A proline, the first of two in a row in a surface loop, lay at the centre of this site, with a strand on one side and charged helical residues on the other. The target was a bacterial ABM domain-containing protein, and the binder was a 125-residue nanobody. Every structure and outcome described here was computed, not measured.

Target sequence: MLTVVAKLSAKPGRGDELAAILAEQVAAVVKAEPDCLVYRLHRSKKNPDLFLFYEQYRSDAAFDAHRKGPHLAAFRERRDPLVAGPPEVEFYLSSTD

Starting nanobody: QVQLVETGGGLVQTGGSLRLSCKASGRTIKNYVMGWFRQAPGKERDFVAKISWNGGTTTYADSVKGRFTISRDNASNMVYLLMNNLKPEDTAVYYCAAIYGGFSDAEEPSDYDYWGQGTQVTVSS

In silico complex, binder last:
Amino acid sequence: MLTVVAKLSAKPGRGDELAAILAEQVAAVVKAEPDCLVYRLHRSKKNPDLFLFYEQYRSDAAFDAHRKGPHLAAFRERRDPLVAGPPEVEFYLSSTD
Amino acid sequence: QVQLVETGGGLVQTGGSLRLSCKASGRTIKNYVMGWFRQAPGKERDFVAKISWNGGTTTYADSVKGRFTISRDNASNMVYLLMNNLKPEDTAVYYCAAIYGGFSDAEEPSDYDYWGQGTQVTVSS
Repeated sequence: MLTVVAKLSAKPGRGDELAAILAEQVAAVVKAEPDCLVYRLHRSKKNPDLFLFYEQYRSDAAFDAHRKGPHLAAFRERRDPLVAGPPEVEFYLSSTD
Repeated sequence: QVQLVETGGGLVQTGGSLRLSCKASGRTIKNYVMGWFRQAPGKERDFVAKISWNGGTTTYADSVKGRFTISRDNASNMVYLLMNNLKPEDTAVYYCAAIYGGFSDAEEPSDYDYWGQGTQVTVSS
């Protein structure tokens, strides 16, 4: 089981526009990817342009399939004009249950 | 989506220099980590260097530190590898590679999604 934390920043003042696209992305992932066990989007309390994904995948292969999937590629094209940079991604292994 | 084409390989004598270029097309590389790998005959594809999406961090294999420099020009969609003080053990096919996202730990071939076809570098004694 793989845990992924990804942070994504909108360009200044573009947070609401990005949020709408990311909400669609979450719905698509939850529907299409049964091996993505958790896929939750969060918005920073103090910075409305900053988002966090908390993600869990059954395996490294499930995450690889997620990031290479055509539906995610389509969302990248829509969100790229709105982001300050790409997602910054960190990987974790569960150390408890 | 991203096509990568390497150029600038060739034959060079020990102690010489070469500059490899990687032209990206299909999409801007602005949000991509870019890397160089090399494959010597009979060997696996080995990490050489990578550069973060904004150019702020560069990482090198120990065998090339101080001799090789990775750089990028996002406006021209180009990545470069300047290779100085070349040695016969640097002889390999060199590949440009790309992955979308801020992946600071991307040092294995399996971490990268897009690859060029490679350019041969041969260092003679």

Numbering runs sequentially along each chain and follows no antibody scheme. That proline was the target's Pro86, and in the starting model all three of the nanobody's CDR loops touched it. Each round made one substitution in the incumbent, meaning the best design so far, and compared the variant with it.

## Round 1: D113R

The binder's Asp113, in CDR3, formed salt bridges with the target's helical Arg67 and Lys68. As a result of D113R, affinity was predicted to fall, and the starting design stayed. The variant could not be placed reliably on the target. The likely cause was charge reversal, with a positive side chain now offered to positive neighbours.

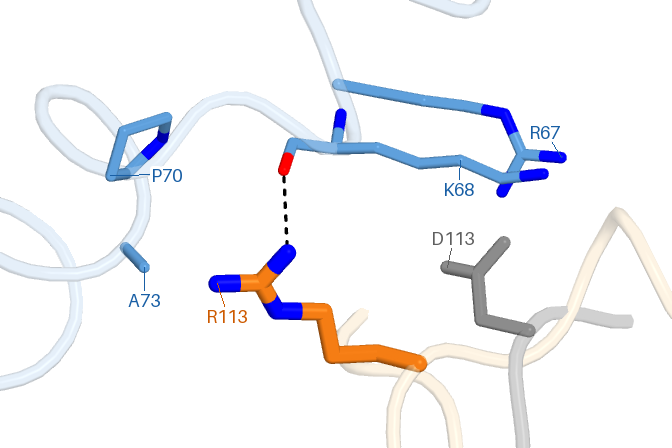
D113R near the target's Arg67 and Lys68, with the old side chain in gray, the new one in orange and target residues in blue. Only one of the repeated predictions is pictured each time, with dashes for its possible hydrogen bonds; only those that persist from model to model count as bonds in the text.

## Round 2: W53N

Trp53, in CDR2, lay against the target's Gly85 and Pro86 and hydrogen-bonded to its Glu88. Following W53N, the binder was expected to bind less tightly, so the substitution was dropped. No trustworthy binding arrangement emerged. Asparagine can donate a hydrogen bond, but it probably lacked the reach and broad face with which tryptophan covered the loop.

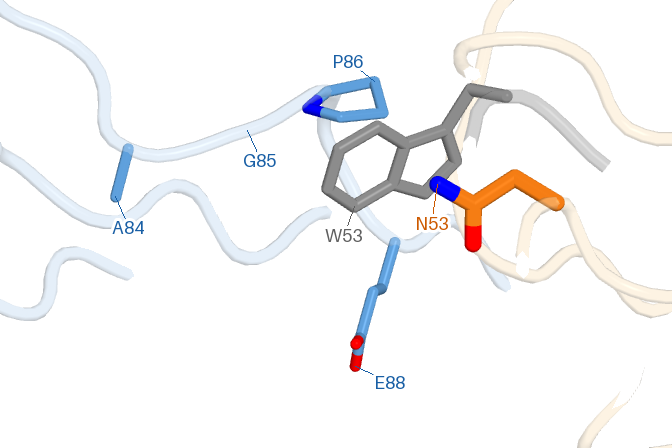
W53N beside the target's Gly85, Pro86 and Glu88.

## Round 3: Y100Q

Tyr100, in CDR3, rested on the target's Arg76 and Pro86 and hydrogen-bonded to its Asp80. The modelled interface after Y100Q was less stable, and tyrosine stayed. The variant's position on the target was too uncertain to read contacts from. Aromatic rings pack well against both arginine and proline, and a flexible amide presumably could not replace that surface.

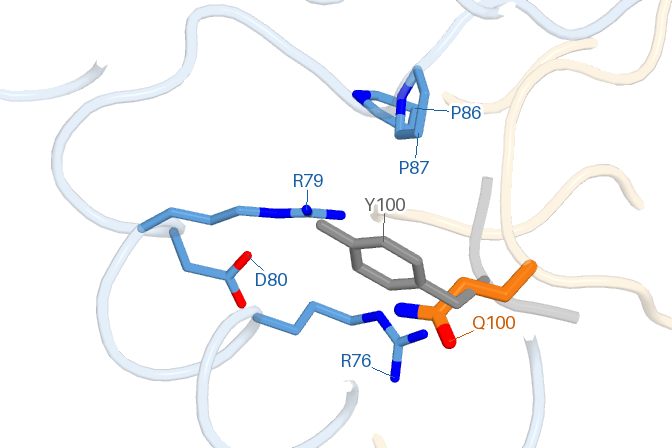
Y100Q among the target's Arg76, Asp80 and Pro86.

## Round 4: N31M

Asn31, in CDR1, touched only Pro86 on the target. Of the two designs, the N31M variant was predicted to be the better binder by far, and it became the incumbent. Met31 kept Pro86 and also reached the target's Asp80, Val83 and Gly85. A longer, flexible, nonpolar side chain apparently covered a patch that the short amide had left open.

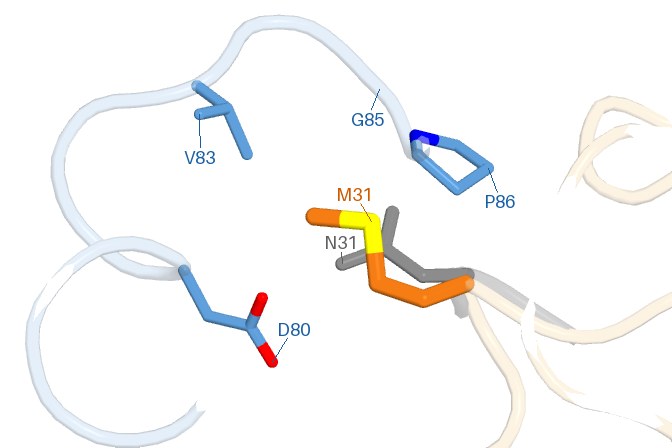
N31M against the target's Asp80, Val83, Gly85 and Pro86.

## Round 5: R27K

In the incumbent, Arg27 of CDR1 formed a salt bridge with the target's helical Glu77. When R27K was introduced, the computed complex was about as tight as before, so arginine was retained. Lys27 made the same salt bridge, suggesting that either positive side chain could serve.

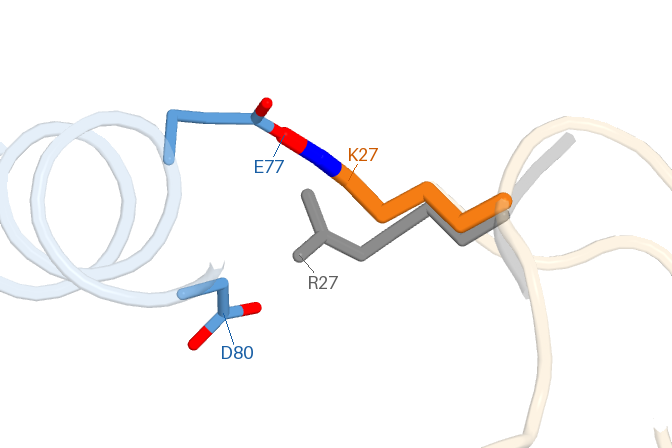
R27K near the target's Glu77 and Asp80.

## Round 6: G102V

Gly102, in CDR3, made backbone-to-backbone hydrogen bonds with the target's Pro87 and Val89, where the loop ran into the strand. G102V was flagged as a predicted loss of affinity and was not kept.

Val102 preserved those bonds and added packing on the target's Glu88. However, the binder's Trp53 lost its hydrogen bond to Glu88, Ile99 came off the target's Arg67, and Phe103 came off the target's Phe63. A side chain here seemed to disturb more than it contributed.

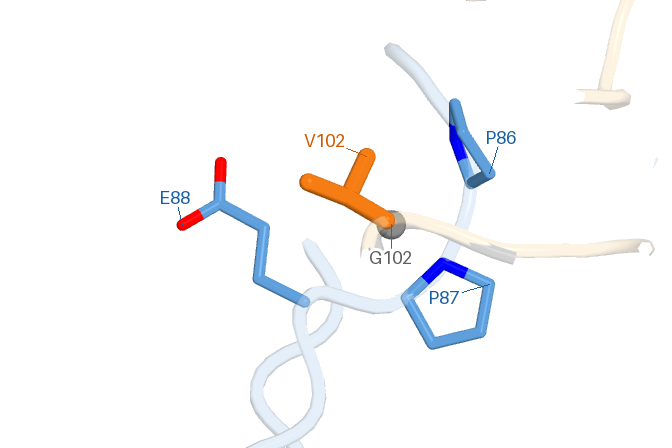
G102V alongside the target's Pro86, Pro87 and Glu88.

## Round 7: I99A

Ile99, in CDR3, leaned on the target's Arg67. With I99A, some predicted affinity was lost, and the incumbent stood.

Ala99 had no lasting contact with the target. The binder's Ser110 picked up a backbone hydrogen bond to the target's Lys68, but Asp113 lost its salt bridge to that lysine and Gly102 lost its backbone bond to the target's Val89. Isoleucine's bulk may therefore have helped position the rest of CDR3.

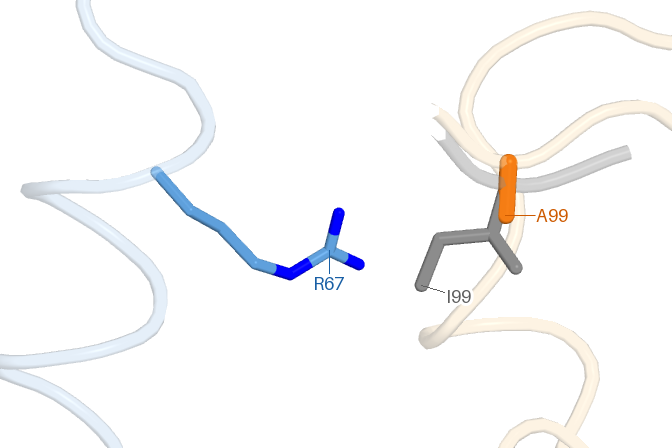
I99A next to the target's Arg67.

## Round 8: Y100W

Tyr100 still packed on the target's Arg76 and Pro86 and bonded to its Asp80. Following Y100W, the binder was expected to hold about as tightly as the incumbent, which stayed. Trp100 gave up the hydrogen bond but kept the packing and extended it to the target's Pro87. Taken with the glutamine result, this suggested that an aromatic face mattered more than the hydroxyl.

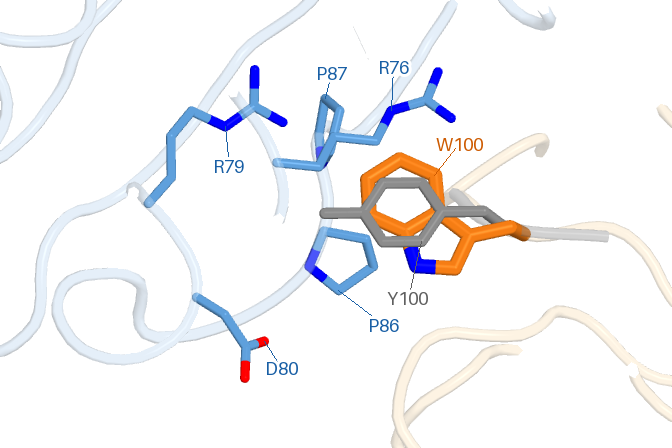
Y100W among the target's Arg76, Asp80, Pro86 and Pro87.

## Round 9: F103I

Phe103, in CDR3, sat on a hydrophobic patch formed by the target's Phe63, Val89 and Phe91. The interface after F103I was modelled as roughly as stable as before, and phenylalanine remained. Ile103 held Val89 and Phe91 but not Phe63, while the binder's Ile99 slipped off the target's Arg67. Nonpolar coverage of the strand seemed sufficient, with or without a ring.

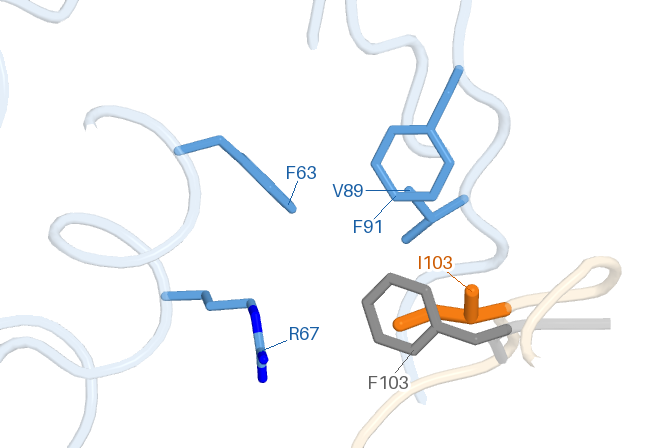
F103I against the target's Phe63, Val89 and Phe91.

## Round 10: G101I

Gly101, in CDR3, only grazed the target's Pro86 and Pro87. Between the incumbent and the G101I variant, the prediction favored the incumbent by a wide margin.

Ile101 packed on the target's Phe63 and Val89, while the binder's Phe103 lost Phe63. That exchange alone hardly explained so large a drop. A bulky, branched residue may have crowded the interface or strained a loop shape that glycine allowed.

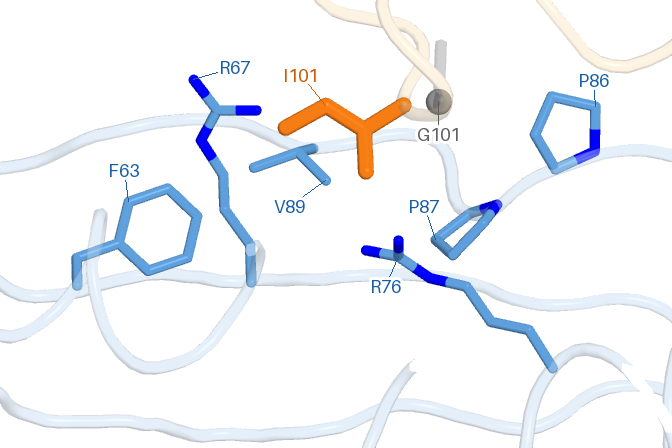
G101I near the target's Phe63, Pro86, Pro87 and Val89.

## Round 11: D113G

Asp113 bridged to the target's Arg67 and Lys68, though it also lay near the like-charged Asp64. When D113G was introduced, the predicted complex was much weaker, and aspartate stayed.

Gly113 made no persistent contact. The binder's Asp111 gained a backbone hydrogen bond to Arg67, but Trp53 lost its bond to the target's Glu88. Since both removing and reversing the charge had hurt, the salt bridges probably outweighed any repulsion from Asp64.

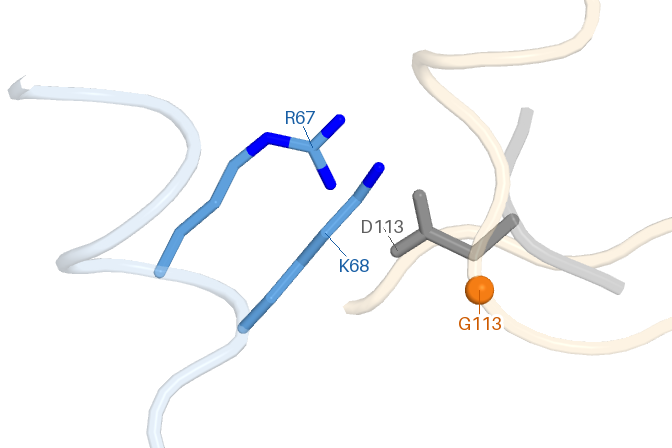
D113G near the target's Arg67 and Lys68.

## Round 12: K30S

Lys30, in CDR1, had been near the target's like-charged Lys11 in the starting model but had no stable contact in the incumbent. K30S registered as making little difference to predicted affinity and was not adopted. Ser30 also stayed clear of the target, so there was apparently little repulsion to relieve.

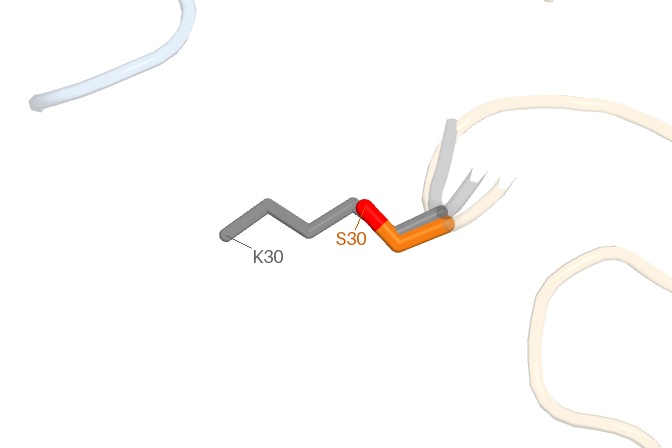
K30S, with no target residue close enough to draw.

## Round 13: M31L

Met31 covered the target's Asp80, Val83, Gly85 and Pro86. As a result of M31L, computed affinity declined, so methionine was kept.

Leu31 touched the same residues, but the binder's Ile99 lost the target's Arg67 and Gly102 lost its backbone bond to the target's Val89. Hydrophobicity alone seemed insufficient. Leucine's shorter, forked shape may have seated the nanobody differently.

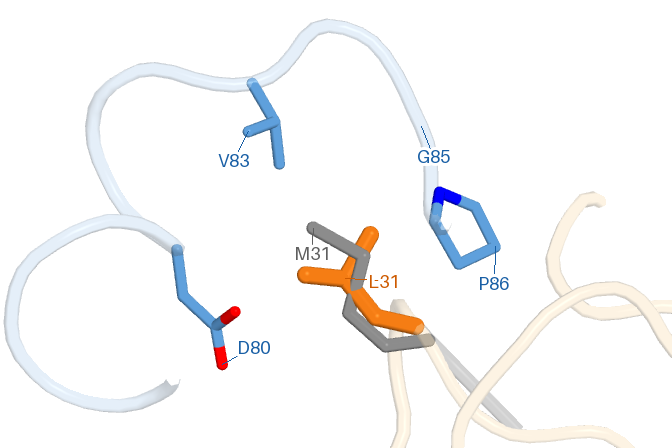
M31L against the target's Asp80, Val83, Gly85 and Pro86.

## Round 14: D111Q

Asp111, in CDR3, just brushed the target's Arg67. Following D111Q, binding was expected to be about as tight as before, and the incumbent held. Gln111 was equally marginal to the interface. Unlike the acid at binder position 113, this one was probably too loosely engaged for its charge to count.

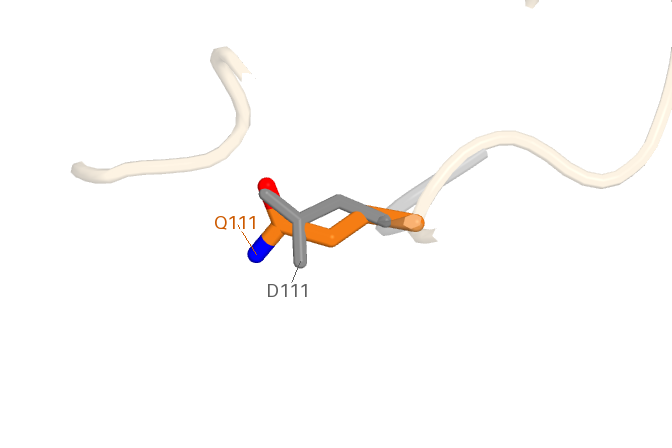
D111Q, with no target residue near enough to be shown.

## Round 15: A106V

Ala106, in CDR3, made no consistent contact with the target. The modelled interface after A106V was more stable, and the variant became the incumbent, now carrying Met31 and Val106. Valine did not settle on the target either, so contacts did not explain the gain. It may have steadied the loop from within.

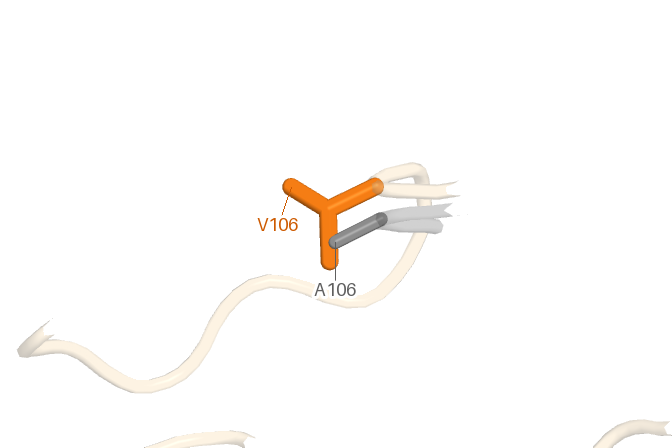
A106V, with no target residue within drawing range.

## Round 16: I99A

I99A was tried again, now with Val106 present and Ile99 still resting on the target's Arg67. Of the two designs, the incumbent was predicted to be much the better binder, and it stayed.

Ala99 again fell short of the target. As before, the binder's Gly102 lost its bond to Val89 and Asp113 lost its bridge to Lys68, and this time Trp53 also lost its bond to Glu88. Similar damage in both backgrounds supported the idea that Ile99 braced its neighbours.

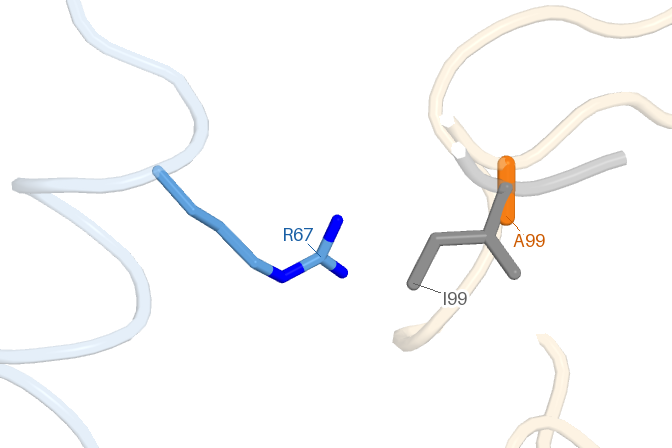
I99A in the Val106 background, next to the target's Arg67.

## Round 17: V33T

Val33, in CDR1, had no regular contact with the target. When V33T was introduced, the predicted complex was tighter, and the variant took over as incumbent.

Thr33 did not engage the target itself, but the binder's Tyr100 gained packing on the target's Pro87 while Phe103 lost Phe63. Threonine is nearly valine's shape, with a hydroxyl replacing a methyl, and it may have subtly repositioned CDR3. The contacts did not settle the cause.

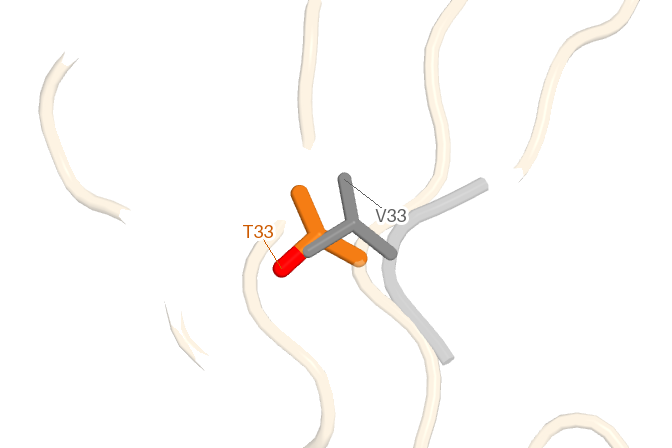
V33T, with no target residue close enough to appear.

## Round 18: M31W

Met31 still lay across the target's Asp80, Val83, Gly85 and Pro86. M31W was flagged as roughly neutral for predicted affinity, so methionine stayed.

Trp31 covered the same patch, although the binder's Tyr100 lost its hydrogen bond to Asp80. With tryptophan matching methionine, and both leucine and asparagine trailing it, this position appeared to reward a largely nonpolar side chain with a long reach.

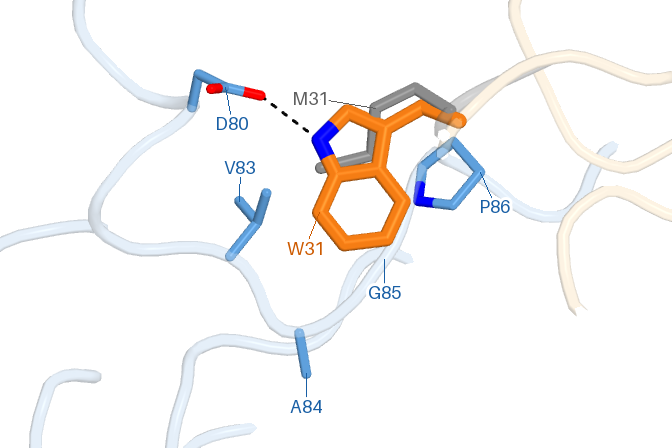
M31W over the target's Asp80, Val83, Gly85 and Pro86.

## Round 19: G102R

Gly102 still paired its backbone with the target's Pro87 and Val89. With G102R, predicted affinity fell, and glycine was retained.

Arg102 kept the pairing, hydrogen-bonded to the backbone of the target's Pro86, packed on Pro86 and Glu88, and formed a salt bridge with Glu88. The binder's Arg27 and Asp113 also gained packing on the target's Glu77 and Lys68, respectively. Yet Trp53 lost its bond to Glu88, just as it had with valine at this position. Both side chains may have competed with the tryptophan or restricted the backbone, at a cost the extra contacts did not repay.

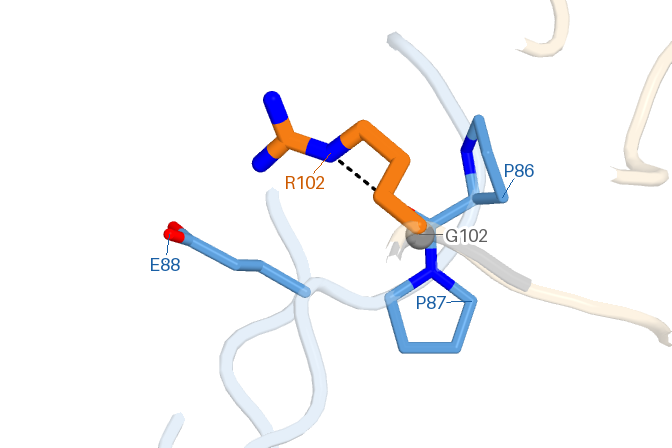
G102R alongside the target's Pro86, Pro87 and Glu88.

## The best design

The best design overall carried N31M, A106V and V33T. It was predicted to bind far better than the starting nanobody, and its interface was modelled with confidence. N31M was the largest step, and the only one of the three whose side chain held steady contact with the target.

Final nanobody: QVQLVETGGGLVQTGGSLRLSCKASGRTIKMYTMGWFRQAPGKERDFVAKISWNGGTTTYADSVKGRFTISRDNASNMVYLLMNNLKPEDTAVYYCAAIYGGFSDVEEPSDYDYWGQGTQVTVSS

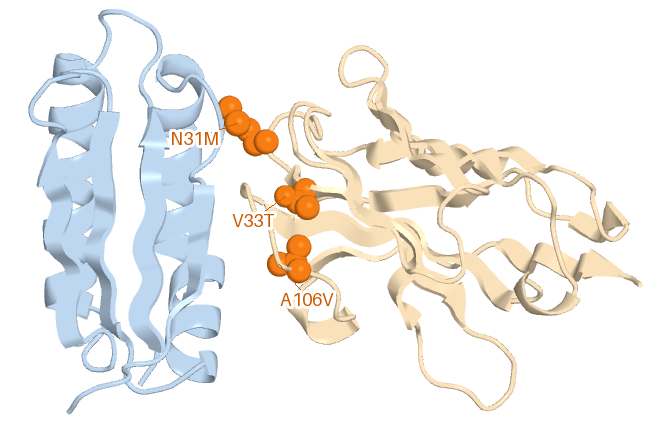
The whole final complex, with the target in pale blue, the binder in pale orange and the side chains that differ from the start as orange spheres.

## What this target wants from a binder

The predictions favored broad coverage of the target's loop from Val83 to Pro87. That meant methionine or tryptophan at binder position 31, tryptophan at 53, where it also bonded to the target's Glu88, and tyrosine or tryptophan at 100, against the target's Arg76 and the prolines. Along the strand, they favored glycines at binder positions 101 and 102, the latter pairing with the target's backbone, followed by phenylalanine or isoleucine at 103 on the target's Val89 and Phe91.

On the helical side, the preferred arrangement was Asp113 facing the target's Arg67 and Lys68, with Ile99 packed on Arg67. Arginine and lysine served equally at binder position 27, opposite the target's Glu77. Thr33 and Val106 helped the predictions for reasons that remained unclear, while the substitutions tried at 30 and 111 made little difference.

The predictions argued against trading the binder's aromatics at 53 and 100 for amides, using asparagine or leucine at 31, shrinking Ile99, and removing or reversing the charge at 113. They also disfavored every side chain tried at 101 and 102, even though each made new contacts with the target.